Mutating a nanobody against a bacterial response regulator

The target is a bacterial two-component response regulator, possibly just one domain of it: MVKILLVEDNEMNRDMLKRRLFRKGYEVFIAVDGAEGVELAHSKMPDLILMDMSLPVMDGWEATRQIKADPKTKAIPVIALTAHAMAGDREKCLAAGCNDYDTKPVEFSRLLDKIEVCLKKATAP

The starting nanobody, numbered sequentially along its chain: QVQLVESGGGLVQPGGSLRLSCVASGFTSSPPPTNWFRQAPGKEREFVAGVIISIGYTYYADSVKGRFTVSRDDAKNTVYLQMNSLKPEDTGVYYCKRYDSDSDEFLWGQGTQVTVSS

Backbone model:
């Protein structure tokens, strides 16, 4: 079963996304800040990470940088979830090492397509 | 069942130092990050510093960078907060905190009082 780590501090957002992903057959682990996200990336070794970038304590940009700097976890694809901003958010995602990004509020069909693309790339021979 | 217990607080003059301890009782094979928070009277709890125990990565609020250091003793299941160059604005009750992803519950210690006053 494909494992997704969802890093999101807002309870309604994480409950909604977890339920929708579960209905699509994914196993979902939850982290509520960036530090927990980095820890669960190491301990659970998910197949993909959905990383909200606006987190308290440790934001998603720093969490992504830590995941991508570590040889154990750097191969795990990360999709950033950001509030839509003008120019710069896509460049910040690329600079942090994100594999893709999507904007909030999340449109699930678009997010699901991005998840599938990232998963295919991660398993390509 | 994990419990967190803080100790090491006290009264200290400005510029002084204290070392707080957060002892985790109970077993976990993959301990979550341990974060220090503080609460001054009439204010909300605020993040101070933390550590991702599995990899030893430490992180700090801007207000304490360069003055506070987090360390750990894994054999004792203990995380330390070394507080140097203390200021009156560091006064408050200091808590350590973990999040348990399986139960979706926050785990807080009971707190230890730090008072910085001349």
């Amino acid at each position: 079963m494909v494992k997704i780590l969802l890093v999101e501090d807002n309870e309604m957002n994480r409950d909604m996304l977890k339920r929708r992903l579960f209905r699509k057959g994914y196993e979902v682990f939850i982290a509520v800040d960036g530090a927990e996200g980095v820890e669960l990336a190491h301990s659970k070794m998910p197949d993909l990470i959905l990383m909200d970038m606006s987190l308290p304590v440790m934001d998603g940009w720093e969490a992504t940088r830590q995941i991508k700097a570590d040889p154990k976890t750097k191969a795990i694809p990360v999709i950033a979830l950001t509030a839509h901003a003008m120019a710069g958010d896509r460049e910040k995602c690329l600079a942090a090492g994100c594999n893709d990004y999507d904007t909030k509020p999340v449109e699930f069909s678009r997010l699901l397509d991005k998840i599938e693309v990232c998963l295919k790339k991660a398993t390509a021979p | 069942q994990v419990q967190l217990v803080e100790s090491g607080g006290g009264l200290v003059q400005p510029g002084g130092s204290l070392r707080l301890s957060c002892v985790a009782s109970g077993f976990t094979s993959s301990p979550p990050p341990t974060n220090w928070f503080r609460q001054a009277p009439g204010k909300e709890r605020e993040f101070v510093a933390g550590v991702i125990i599995s990899i030893g990565y430490t992180y700090y609020a801007d207000s304490v960078k360069g003055r506070f250091t987090v360390s750990r003793d894994d054999a004792k299941n203990t995380v330390y907060l070394q507080m140097n160059s203390l200021k009156p604005e560091d006064t408050g009750v200091y808590y350590c905190k973990r999040y348990d992803s399986d139960s979706d519950e926050f785990l807080w210690g009971q707190g230890t009082q730090v008072t910085v006053s001349s």

All structures and effects described here come from computational prediction, not measurement, and real binding may differ.

1. We begin with N35D in CDR1 and S54T and Y57P in CDR2. Predicted binding is much weaker than for the template, the best design so far, which for now is the starting nanobody. In the template, Y57 rests against the target's M58 and hydrogen-bonds to its E62 and Q66, while S54 hydrogen-bonds to target E39. Proline has neither tyrosine's reach nor its hydroxyl, and an aspartate at 35 would bring negative charge close to target D33. Either could hurt, but the mutant cannot be placed reliably on the target, so we have no new contacts to check.

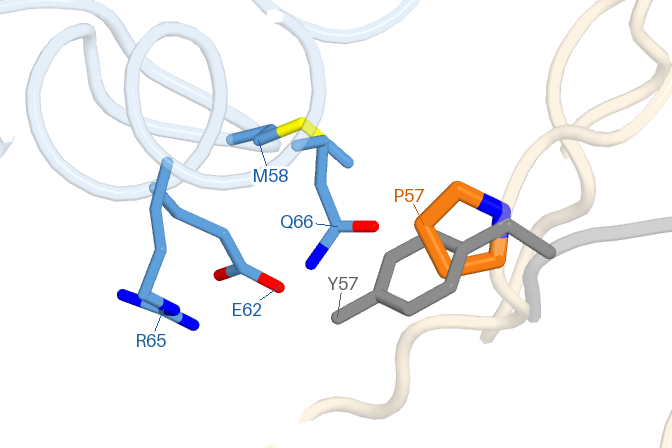
Y57P, with the mutant laid onto the template's pose near target M58, E62, R65 and Q66; in the close-ups, old side chains are gray, new ones orange and target residues blue. Only one of the repeated predictions is pictured each time, with dashes for its possible hydrogen bonds; some don't hold up in repeat predictions, and the text doesn't count them.

2. Next come P31A, Y57Q and S101Y, one in each CDR. Predicted affinity falls sharply, and no dependable binding mode emerges. The binder's P31 and S101 only graze the target, so the clearest loss is at 57. Glutamine can still form hydrogen bonds, but it lacks the flat ring that lies against target M58 and Q66. The much bulkier side chain at 101 may also contribute.

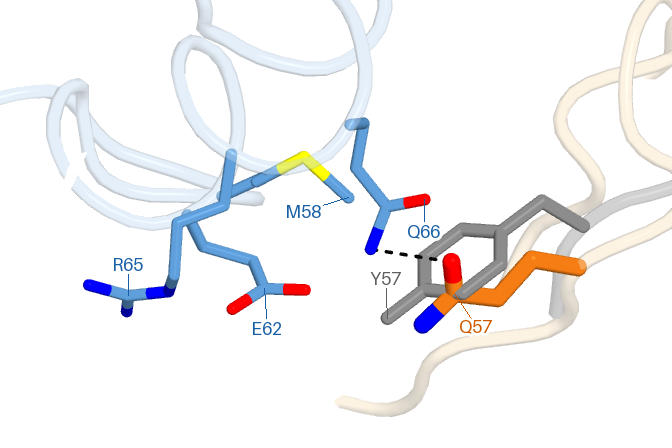
Y57Q, shown with target M58, E62, R65 and Q66.

3. The pair I52L in CDR2 and Y99I in CDR3 is predicted to impair binding severely. The template's I52 sits against A35, V38 and E39 on a target helix, and its Y99 covers target V32 and E36. Both replacements are hydrophobic, yet the mutant's placement becomes uncertain. Leucine branches at a different carbon from isoleucine, and isoleucine is shorter than tyrosine, so shape may matter here as much as greasiness.

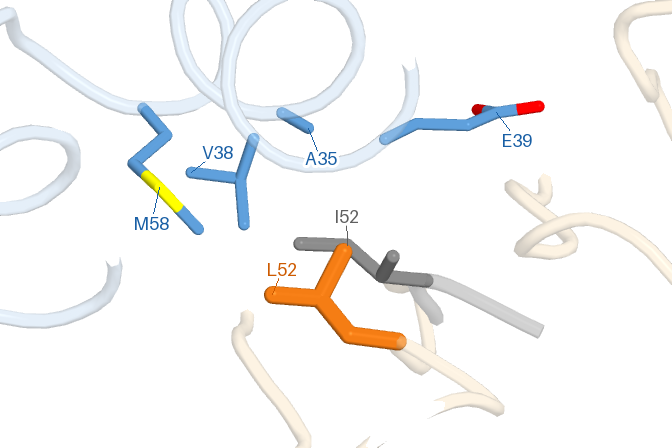
I52L beside target A35, V38, E39 and M58.

4. With Y59V in CDR2, plus Y99L and S101N in CDR3, predicted affinity is far lower. The binder's Y59 normally lies across a nonpolar patch made of target A35, V57 and M58. Valine is probably too short to span it, and leucine at 99 gives up another aromatic surface. Without a trustworthy model of this complex, we cannot divide the blame among the mutations.

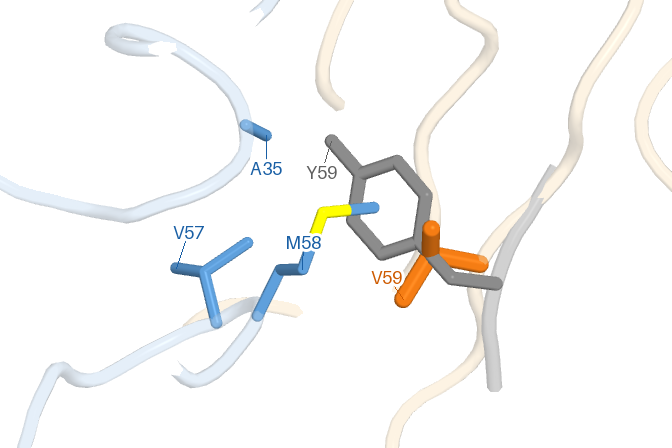
Y59V at the target's A35, V57 and M58.

5. Now take N35Y in CDR1 with S101E in CDR3. Predicted binding is much weaker, and the model settles on no convincing arrangement. Both original residues make only glancing contact: N35 with target D33 and V57, and S101 with target I30, E36 and L40. A tyrosine may not fit at 35, and a glutamate at 101 could be repelled by E36. Light contact does not necessarily mean a position is free to change.

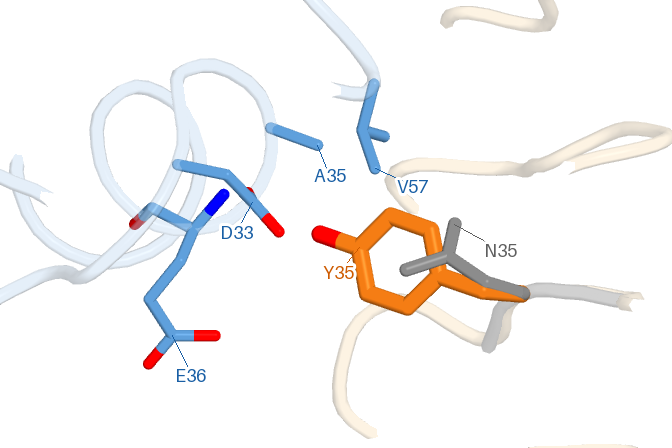
N35Y, superimposed on the template's pose, with target D33, A35, E36 and V57.

6. For N35I in CDR1 and S54K in CDR2, predicted affinity drops steeply. Lysine might seem a natural partner for target E39, but it is much longer than the serine that hydrogen-bonds there in the template. Isoleucine at 35, meanwhile, would put a nonpolar group beside the charged target D33. These remain guesses, since the mutant has no well-defined position on the target.

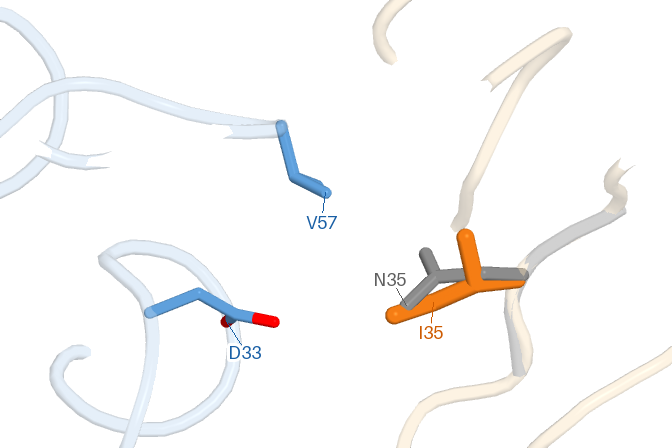
N35I, overlaid on the template's pose, next to target D33 and V57.

7. Combining Y59Q in CDR2 with Y99R and F106K in CDR3 is predicted to impair binding greatly. In the template, Y59 covers the patch around target M58, while Y99 and F106 both lean on target V32. All these rings become flexible polar or charged chains, and no credible complex results. The target has acidic residues nearby, but added positive charge does not appear to make up for the lost packing.

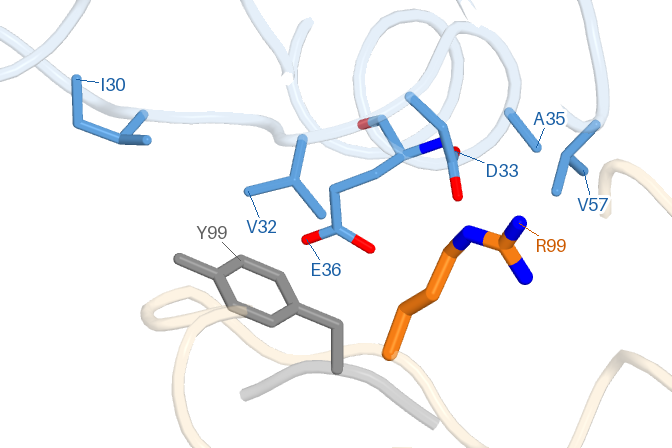
Y99R in the template's pose, among target I30, V32, D33, A35, E36 and V57.

8. Here both mutations lie in CDR2, I52N and Y59Q, and predicted affinity is again far lower. The template's I52 and Y59 together cover target A35 and the nearby V38, V57 and M58. Amide side chains are a poor match for those nonpolar groups, which may be why the mutant finds no reliable fit. We cannot tell what either mutation would do alone.

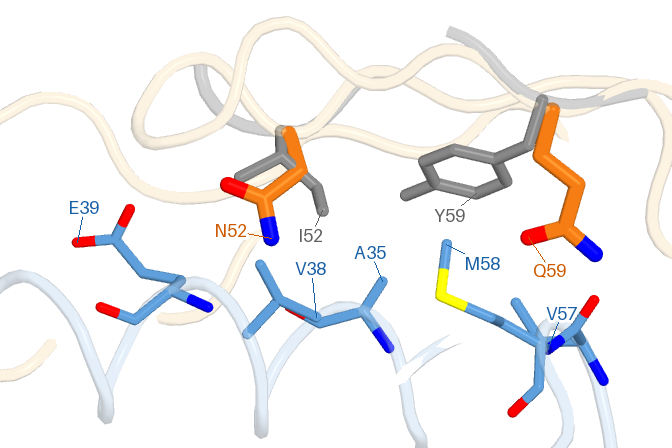
Y59Q and I52N, laid onto the template's pose, facing target A35, V38, E39, V57 and M58.

9. Pairing P32E in CDR1 with I52V in CDR2 makes predicted binding much weaker. The binder's P32 just brushes target E36 and E39, so a glutamate there would face like charges. Valine at 52 trims a carbon from a side chain that nestles against target A35, V38 and E39. Repulsion and looser packing are both plausible, though the prediction is too uncertain to show either.

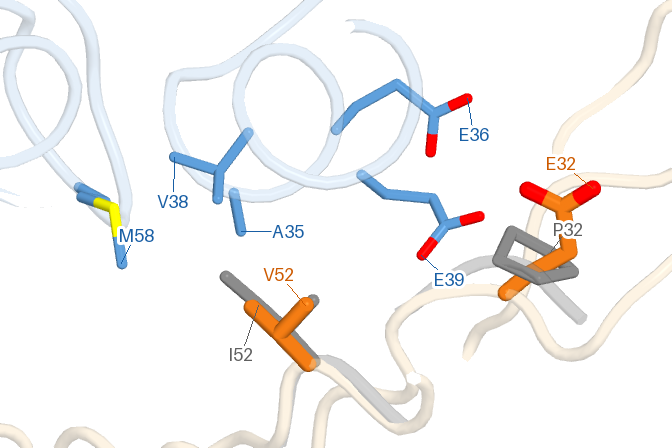
I52V and P32E, placed in the template's pose, with target A35, E36, V38, E39 and M58.

10. With the adjacent CDR1 mutations P32L and P33I, predicted affinity rises sharply. Where P32 hardly reached the target, L32 lies against its V38, E39 and H42. I33 keeps the proline's contact with target A35, adds V38, and makes a backbone hydrogen bond to E39. Unlike proline, these residues have a backbone NH to donate and leave the loop freer to bend, which may explain the gain, though we cannot credit either alone. The whole nanobody also shifts. Its I52 leaves target A35 and V38 for Q66, Y57 now packs against target E62, and K97 forms a salt bridge with target E36. The hydrogen bond from S30 to target E39 is lost. This mutant becomes the template.

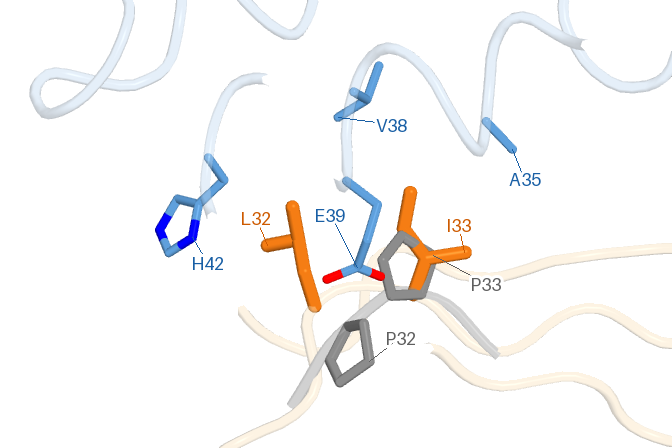
P33I and P32L, with the old binder laid onto the new pose, against target A35, V38, E39 and H42.

11. On that template, S30D in CDR1 with I52N and I55T in CDR2 is predicted to improve binding. I52 merely rested against target Q66, whereas N52 hydrogen-bonds to it, amide to amide. Position 30 has no steady contact before or after, and 55 only skims Q66, so N52 is the likeliest contributor, although it is not tested alone. The gain comes despite L32 losing its packing on target V38 and E39, and I33 on A35. Recall that I52N was also in mutant 8, alongside Y59Q, when position 52 faced a largely nonpolar patch. The shift has given it a polar neighbor. All three mutations are carried forward in the new template.

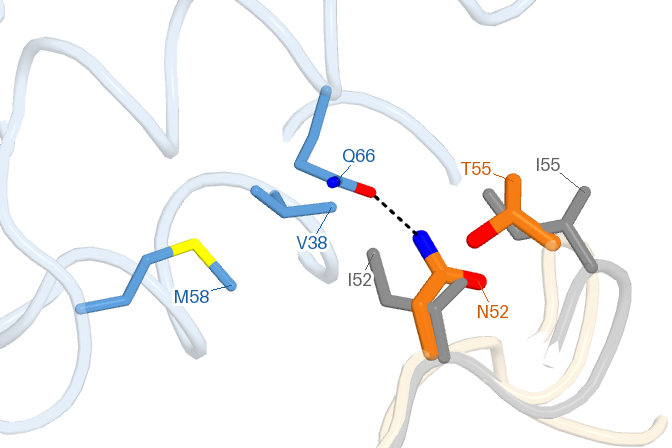
I52N and I55T, shown with target V38, M58 and Q66.

12. When we introduce Y57S in CDR2 and Y99E in CDR3, predicted affinity falls a long way. The template's Y57 lies along target E62 and Q66, and Y99 now lies over target E39, L40 and S43. Serine would leave most of the first surface uncovered, and glutamate would replace the second ring with a negative charge beside E39. The mutant cannot be positioned with any confidence, so the template stays.

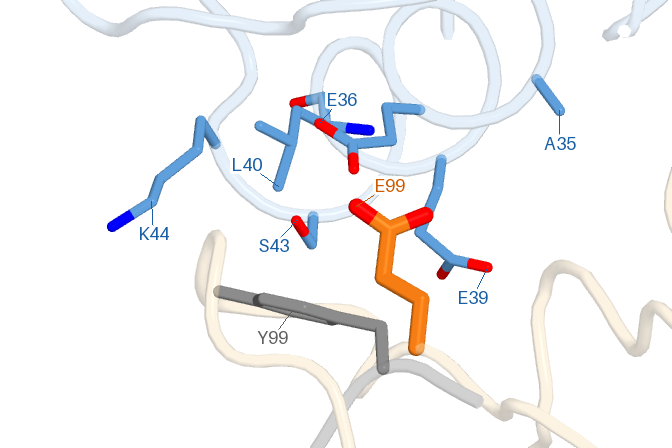
Y99E, overlaid on the template's pose, near target A35, E36, E39, L40, S43 and K44.

13. L32I in CDR1 and T55I in CDR2 leave predicted affinity about the same. Like the leucine, I32 makes a backbone hydrogen bond to target E39 and touches H42, and it adds packing on E39. I55 reaches target Q66, A69 and D70, where threonine hardly made contact. The binder's I33 also settles against target E39, and its S54 gains a hydrogen bond to target D70. The contacts do not explain why these additions bring no benefit, and we keep the existing template.

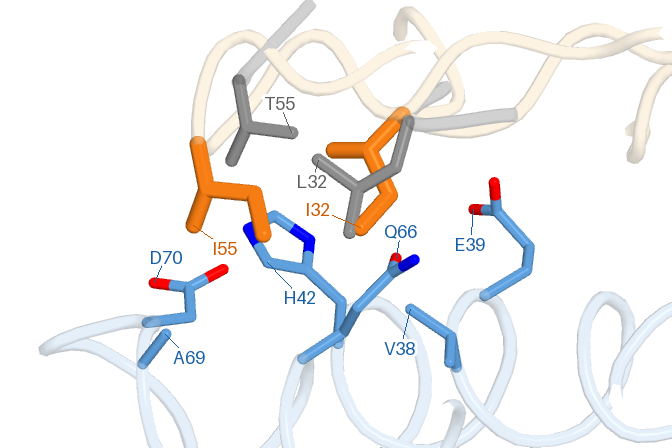
L32I and T55I with target V38, E39, H42, Q66, A69 and D70.

14. Predicted binding is far weaker with N52K and Y59R in CDR2 and F106Y in CDR3. In the template, N52 hydrogen-bonds to target Q66, Y59 rests on target M58, and F106 lies against target E36, E39 and L40. Lysine may be too long to keep the hydrogen bond, and arginine brings a charge to a nonpolar contact. F106Y adds only a hydroxyl, but with no reliable structure and two other mutations present, we cannot judge it separately.

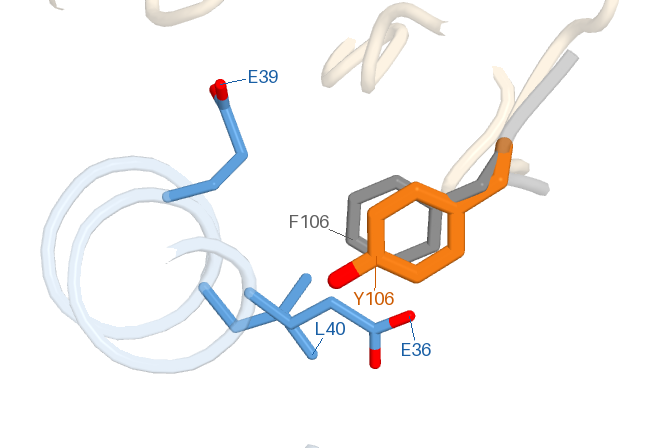
F106Y, superimposed on the template's pose, beside target E36, E39 and L40.

15. The combination of P31L in CDR1 and Y59G in CDR2 gives much lower predicted affinity. Glycine has no side chain, so the binder's contact from 59 to target M58 disappears. L31 makes no lasting contact where proline grazed target E39, and its neighbor L32 loses the backbone hydrogen bond to E39. A new hydrogen bond from S54 to target D70 does not compensate. Both the missing ring and a disturbed CDR1 could contribute.

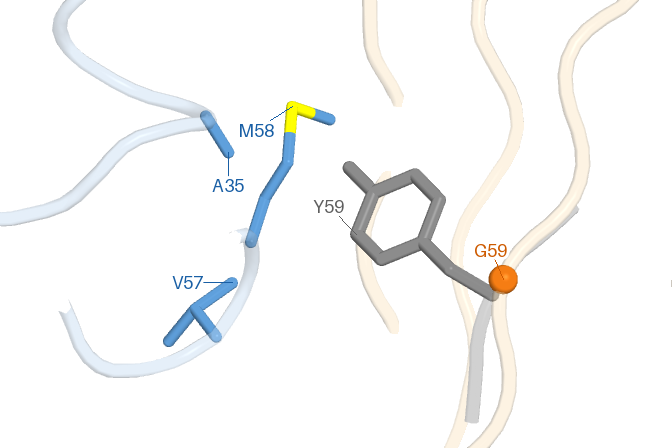
Y59G with target A35, V57 and M58.

16. The CDR2 mutations N52S and Y57I are predicted to impair binding substantially. S52 keeps the hydrogen bond to target Q66, but I57 only brushes target E62 and Q66, where the tyrosine packed against them. That points to the lost ring as the more likely cause. L32 regains its packing on target V38 and E39, and I33 on A35, yet this does not rescue the mutant.

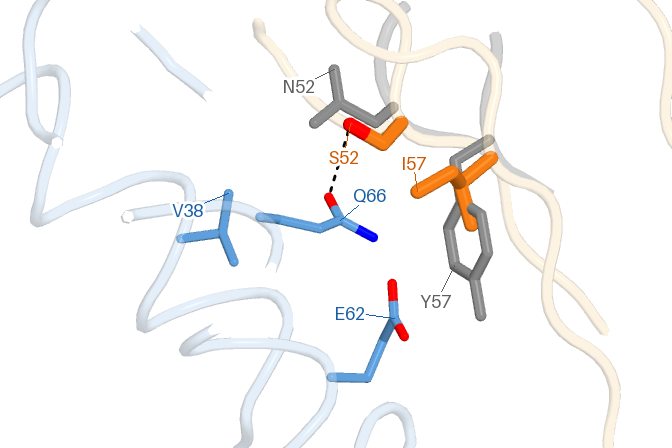
Y57I and N52S near target V38, E62 and Q66.

The best design overall is therefore mutant 11, which carries S30D, P32L, P33I, I52N and I55T. Its predicted binding is much stronger than that of the starting nanobody, and its interface is modelled with confidence.

Its sequence is: QVQLVESGGGLVQPGGSLRLSCVASGFTSDPLITNWFRQAPGKEREFVAGVNISTGYTYYADSVKGRFTVSRDDAKNTVYLQMNSLKPEDTGVYYCKRYDSDSDEFLWGQGTQVTVSS

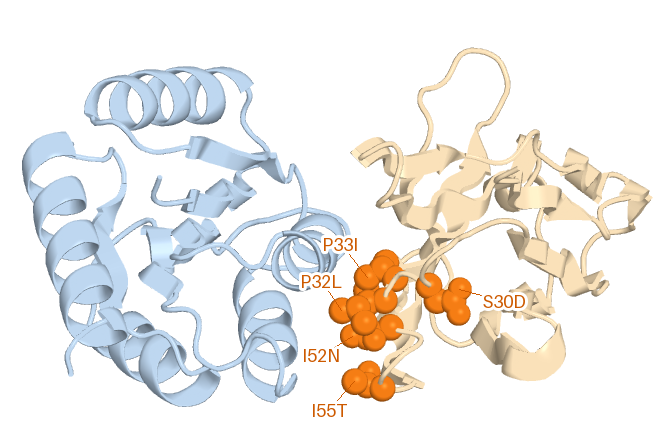
The whole final complex, with the target in pale blue, the binder in pale orange and the side chains that differ from the start as orange spheres.

So what does this target want? The predictions favor a binder that grips the helix running from target A35 to K44. In CDR1, they favor aliphatic residues over proline at 32 and 33, with backbone hydrogen bonds to target E39 and the side chain at 32 against H42. Leucine and isoleucine both appear to serve at 32. In CDR3, the rings of Y99 and F106 cover target E39 and L40, flanked by salt bridges from K97 to target E36 and from D104 to target K44.

On the other side of the site, the predictions favor a short polar residue such as asparagine at 52 to hydrogen-bond with target Q66. They also favor tyrosine at 57 against target E62 and Q66, and at 59 against target M58. The framework's F37 and F47 supply nonpolar contact with target V57.

The main thing to avoid is replacing the binder's tyrosines at 57, 59 and 99. Every mutant that does so has much weaker predicted binding, although each carries other mutations too. Acidic side chains facing target D33, E36 or E39 also look unfavorable, and extra hydrophobic bulk at 55 brings no evident gain. These are the preferences of the modelled complex, and real binding remains untested.